Nanobody designs against an Enterobacter hormaechei SDR family oxidoreductase

The starting design was a nanobody modelled against part of this NAD(P)-dependent enzyme. All structures and outcomes here were computed, and none was tested experimentally.

Target: MSHSERNIIITGAGSGIGAAAARAFSESGDRVHLFDLSQERLDDVAAQLKTVKTYQVDVTDAQRIRETIESIEKEVS

Starting design: DVQLVESGGGLVQPGGSLRLSCAASGDTFGINIMGWYRQAPGKQRELVATIQKDGKIVYADSVKGRFTISRDNAKNTVYLQMNSLRPEDTAVYYCNAKVARPGGPLEPYWGQGTLVTVSS

Structure prediction before any mutation:
Amino acid sequence: MSHSERNIIITGAGSGIGAAAARAFSESGDRVHLFDLSQERLDDVAAQLKTVKTYQVDVTDAQRIRETIESIEKEVS
Amino acid sequence: DVQLVESGGGLVQPGGSLRLSCAASGDTFGINIMGWYRQAPGKQRELVATIQKDGKIVYADSVKGRFTISRDNAKNTVYLQMNSLRPEDTAVYYCNAKVARPGGPLEPYWGQGTLVTVSS
């Protein structure tokens, strides 16, 4: 009951608040999916987490974001 | 596919040292991050140390100053030098690699683990 597995998508995950959120959700046992334009910043955050997937995407590109979310939904459904 | 094989675990006295190795094989081109996690009996797996391809390193606070991570990118091998070992370091140590696939997400891969026992 207390360990429901969620898939949490975080945009701008390579910076400040996004990185802090990624850590918090990962520590609570959630699967986290991190979106950022910078692969370097994604790698920095991922280096601190156990299970994480990162996606190098332009978070200002609504169509690309939608496509990426749809691919995640198909994978986890 | 990436395969990870750990070695170097064993029984050691408190204050002693061990060196762990993890060799990656298979499709190793996209390995961005390698590192070590550990799991003590009854506890969750926790970060010990990670090292990125460009040399950036993260350590857990509990091991700073005692453990040193290093990486040989040409051999796709990561090492953990563990000094001043304590009984609370007793755990199964797991190698982890986070691998970027072309056009795909960065994904984690795990080894089978190597047991480190620190006891008098």

Residues are numbered sequentially along each chain, not by an antibody scheme, and belong to the binder unless marked as the target's. CDR1 and CDR2 lay on the target helix carrying D43, D44 and A47. Framework Y37, R45 and W110 met the target loop at L49 and K50, while CDR3 followed the target strand from V52 to Y55. Each design mutated the best so far, called the template.

The first design was Q52T/K56R/I57T/V58N, in CDR2. Q52 had hydrogen-bonded to target D44, K56 had paired with target E40 and D44, V58 had rested on target Q48, and I57 had no steady partner. The predicted binding call was a loss. The binder could not be placed reliably, and no single mutation could be blamed.

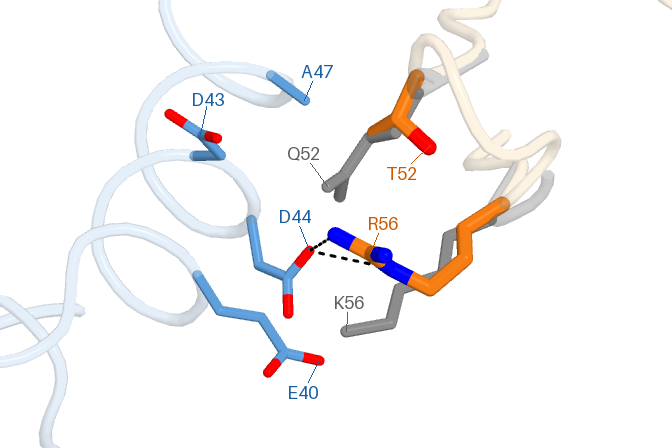
K56R and Q52T near target E40, D43, D44 and A47, with old side chains gray, new ones orange and target residues blue. The close-ups each come from a single predicted structure, whose polar contacts are dashed; the discussion ignores those that don't recur across predictions.

A100R replaced a CDR3 alanine that had no regular contact. It was a large upgrade to predicted binding and became the template. R100 formed a salt bridge with target D43 and hydrogen bonds to target Q39 and T54. The long, positive side chain probably reached an acidic patch that alanine could not.

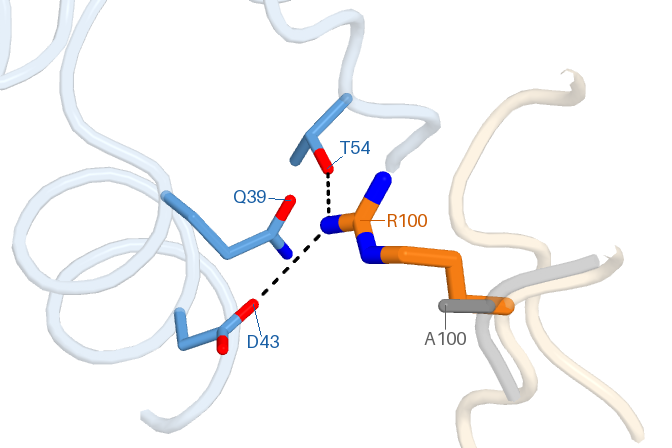
A100R with target Q39, D43 and T54.

In V58L/P108S, V58 had by now no steady contact, and P108 in CDR3 only grazed target K50, V52 and K53. The computed verdict was destabilizing for binding. L58 leaned on target Q48 and S108 hydrogen-bonded to the target K50 backbone, additions that did not explain the loss.

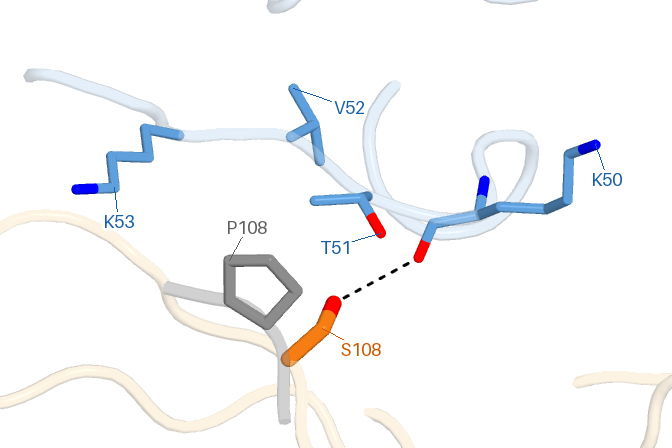
P108S beside target K50 to K53.

P105G/P108S combined the same serine with removal of a proline that had rested on target Y55. Against the template, it was predicted to bind far better, and it was carried forward. G105 only brushed the target, but S108 lay against target T51 and paired backbone to backbone with target V52. Serine has the backbone NH that proline lacks, and glycine may have let the loop settle along the strand, though neither mutation was tried alone.

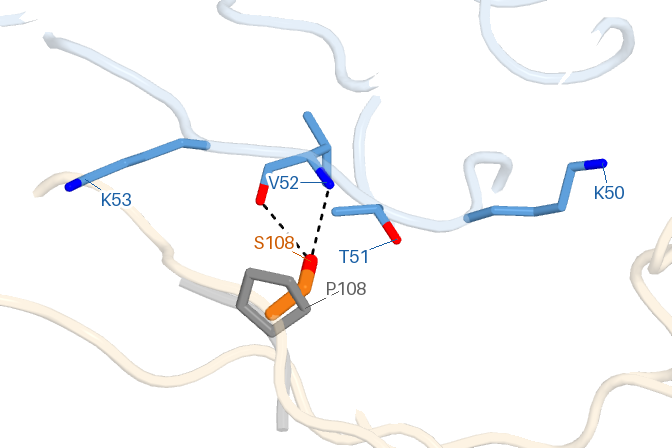
P108S along the target stretch from K50 to K53.

Q52R changed a glutamine that bonded to target D44 and touched target A47. It left the modelled hold about as it was, and the template stayed. R52 made salt bridges with target E40 and D44. These were possibly offset by binder D54 nearing target E40, a like charge, and by I33 leaving target D43.

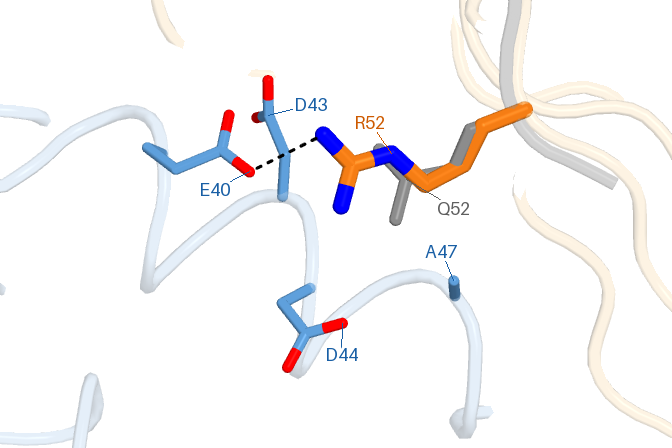
Q52R with target E40, D43, D44 and A47.

I33L/L106F altered I33 in CDR1, which sat on target D43, A46 and A47, and L106 in CDR3, which lay on target D43 and shared backbone bonds with target T54. The predicted call was a heavy loss. No dependable pose emerged, suggesting that side-chain shape mattered at one or both sites.

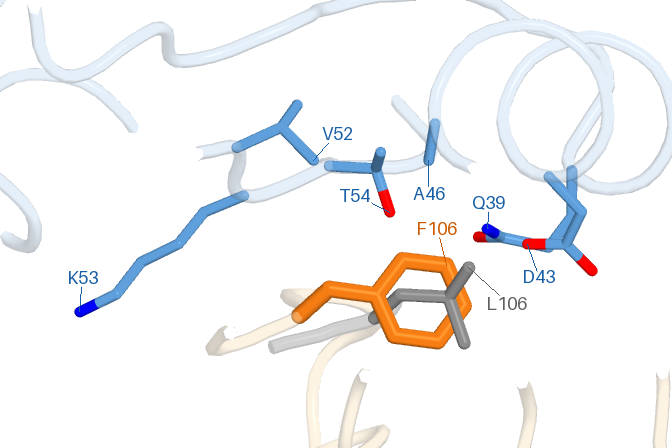
L106F among target Q39, D43, A46 and V52 to T54.

Next came T50W/K98V/R101D/S108V. T50 had bonded to the target's backbone at A47, K98 at L49 and K50, R101 at T54, and S108 at V52. This was a steep downgrade to predicted binding. The binder's position became uncertain. Tryptophan may have crowded the helix, and valine could not supply lysine's side-chain hydrogen bonds, but the effects were inseparable.

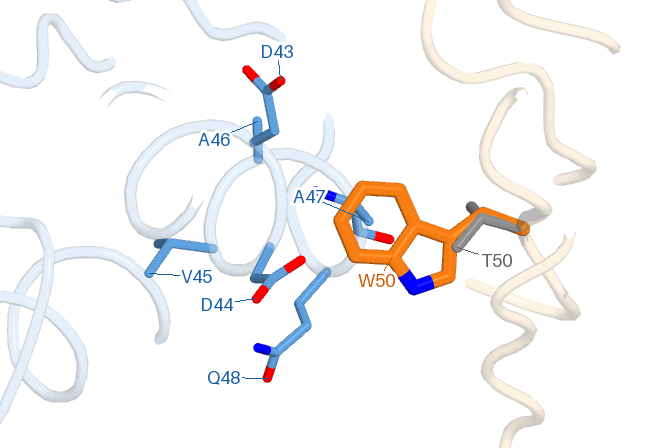
T50W by target D43 to Q48, with the variant laid onto the template's pose.

S108K alone replaced the serine lying against target T51 and V52. The computed verdict was strongly destabilizing, and the complex had no trustworthy arrangement. A long, positive side chain probably suited neither the close backbone pairing nor the neighboring target lysines.

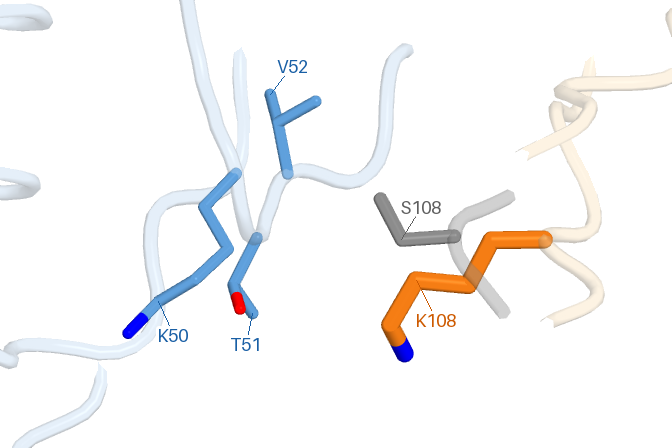
S108K beside target K50, T51 and V52.

G104I changed a CDR3 glycine whose backbone bonded to target Q39. Against the template, it was predicted to make a poorer binder. I104 only skimmed target K53 and T54, and R101 came off target K53, although G105 gained backbone pairing with target T54. The loop may have needed glycine's flexibility.

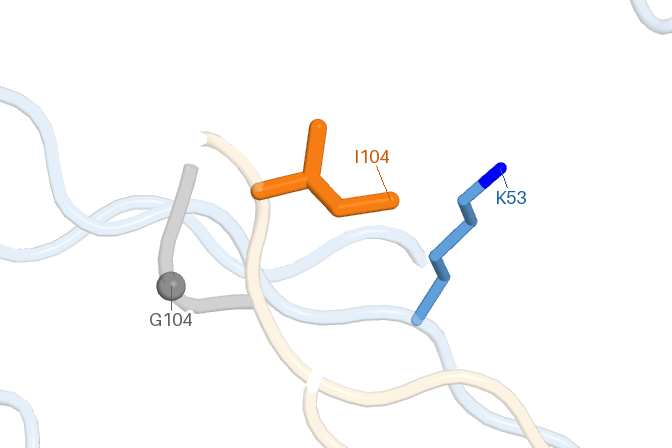
G104I near target K53, with the template laid onto the variant's pose.

In N96R/G103D/E107D/S108G, all in CDR3, N96 and G103 had been marginal contacts, E107 had a salt bridge with target K53, and S108 paired with target V52. The modelled hold became much looser. R96 reached the target K50 backbone and D107 kept the bridge, but G108 lost steady contact. Losing that strand pairing was a plausible cause, though not an isolated one.

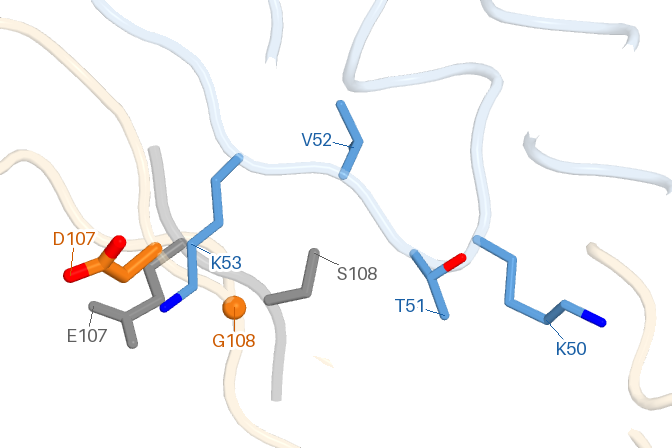
E107D and S108G with target K50 to K53.

Q52R/V58L/R101W/P102S revisited Q52, on target D44 and A47, and V58, which grazed target A47 and Q48. R101 had lain against the like-charged target K53, while P102 had no steady partner. The predicted call was a gain, and this became the template. R52 paired with target D44, L58 rested on target Q48, and S102 stayed free. W101 covered target K53 and Y55 while keeping the bond to the target T54 backbone. Trading charge repulsion for aromatic packing may have helped, especially as Q52R alone had been neutral, but the credit remained shared.

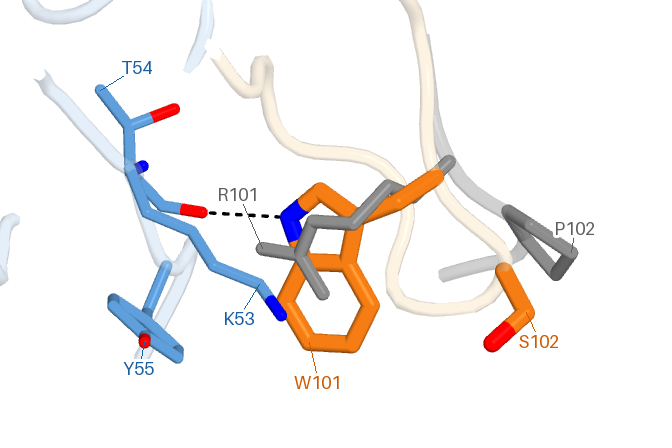
R101W and P102S near target K53, T54 and Y55.

I33W/T50D/G104R/L106P changed I33 and T50, both at target A47, G104, lightly touching target Q39, and L106, paired with target T54. It amounted to a large predicted downgrade, with no reliable placement. Among several possible causes, proline removed a backbone NH where the loop met the strand.

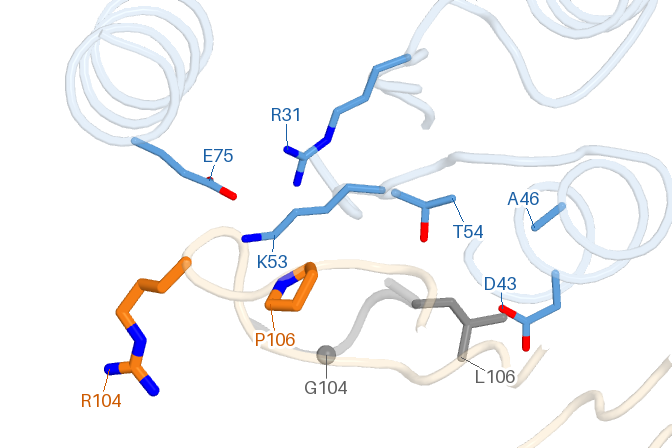
L106P and G104R near target R31, D43, A46, K53, T54 and E75, with the variant laid onto the template's pose.

In N96G/G105R/L106R/E107L, N96 and G105 had only slight contacts, L106 lay on target D43 and T54, and E107 bridged to target R31 and K53. The computed verdict was severely destabilizing. The binding mode was unresolved. Adding positive charge while removing an acid near those basic target residues may have contributed.

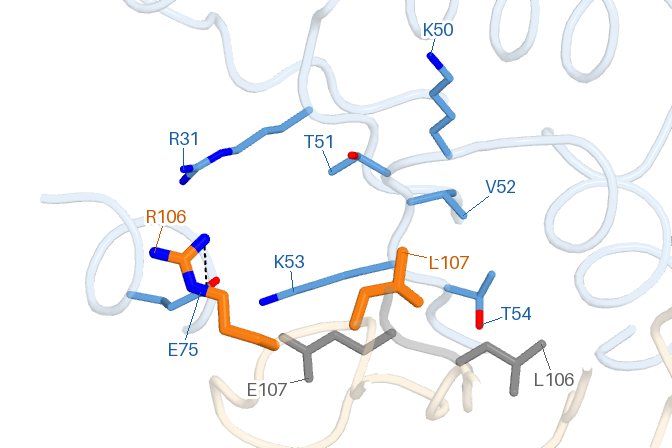
E107L and L106R with target R31, K50 to T54 and E75.

K98E/R100K/G105T/S108F altered K98, on target A46, L49 and V52, and R100, paired with target D43. It also changed the lightly engaged G105 and the strand-pairing S108. Against the template, it was predicted to bind far worse. The binder shifted to another pose, with E98 and K100 disengaged, T105 on target N7, I9 and E73, and F108 on target I8 and F25. The original anchors had apparently been too disrupted to hold it.

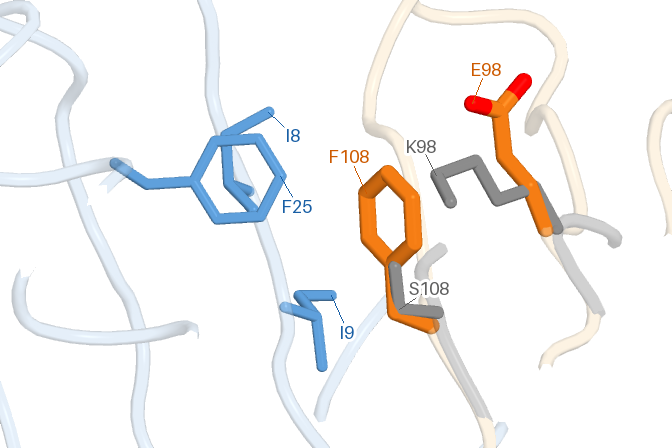
S108F and K98E with target I8, I9 and F25, the template laid onto the variant's pose.

G105Q/L106E replaced the glycine brushing target Q39 and T54 and the leucine on target D43. It left the modelled hold far looser, with no convincing pose. Glutamate may have been repelled by target D43, and glutamine may have restricted the loop.

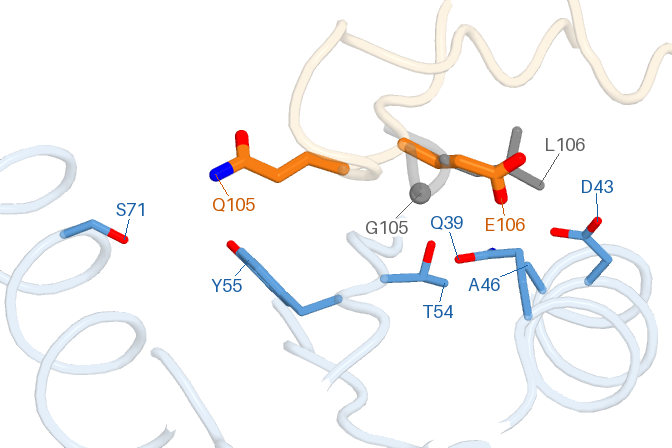
L106E and G105Q with target Q39, D43, A46, T54, Y55 and S71.

L106N changed only that leucine, which lay on target D43 and paired with target T54. The predicted call was a large loss. N106 kept the backbone bonds and even hydrogen-bonded to target D43. This suggested that leucine's nonpolar packing was worth more than an added polar bond.

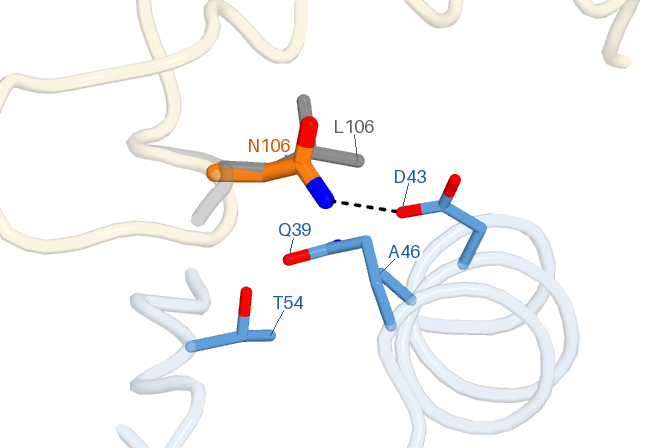
L106N with target Q39, D43, A46 and T54.

G104Q replaced the glycine that grazed target Q39. It was a downgrade to predicted binding. Q104 found no steady partner, and framework Q44 lost its bond to the target S28 backbone. As with isoleucine, a side chain here probably constrained the loop for little return.

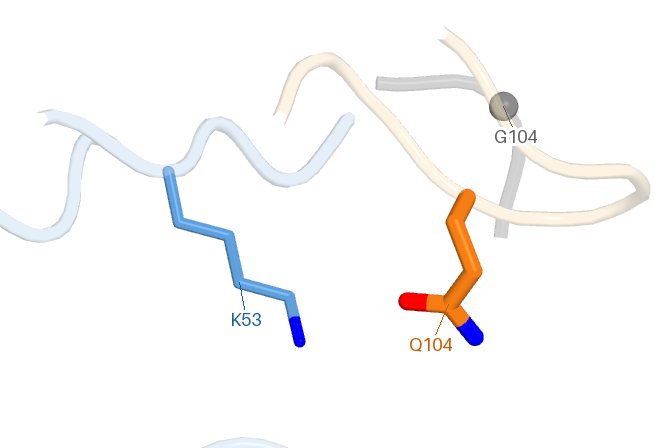
G104Q near target K53.

The best design overall carried Q52R/V58L/A100R/R101W/P102S/P105G/P108S. It was predicted to bind far better than the start, and its interface was modelled with confidence.

Final design: DVQLVESGGGLVQPGGSLRLSCAASGDTFGINIMGWYRQAPGKQRELVATIRKDGKILYADSVKGRFTISRDNAKNTVYLQMNSLRPEDTAVYYCNAKVRWSGGGLESYWGQGTLVTVSS

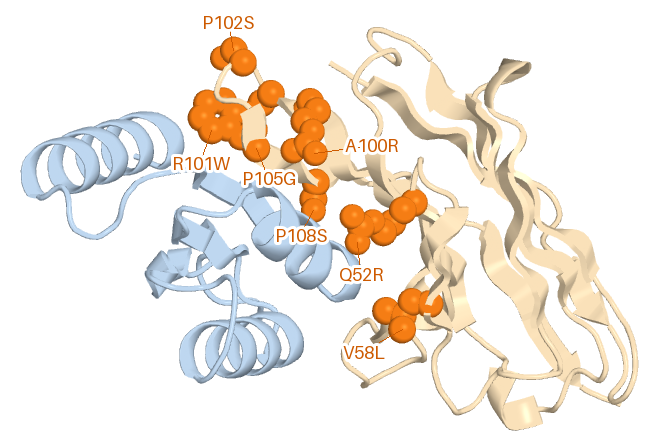
The final complex, with the target pale blue, the binder pale orange and side chains that differ from the start as orange spheres.

Overall, the predictions favored a CDR3 that paired with the target strand at V52 and T54, using a small serine at 108, leucine at 106 and flexible glycines at 104 and 105. They favored arginine at 100 facing target D43, while arginine at 52 was neutral alone. W101 over target K53 and Y55, and E107 between target R31 and K53, also suited the surface, though neither was tested singly. I33, T50 and K98 held the helix and adjoining loop, with framework Y37, R45 and W110 around target K50. The predictions argued against lysine at 108, a polar replacement at 106 and larger residues at 104, even when the mutation added a contact.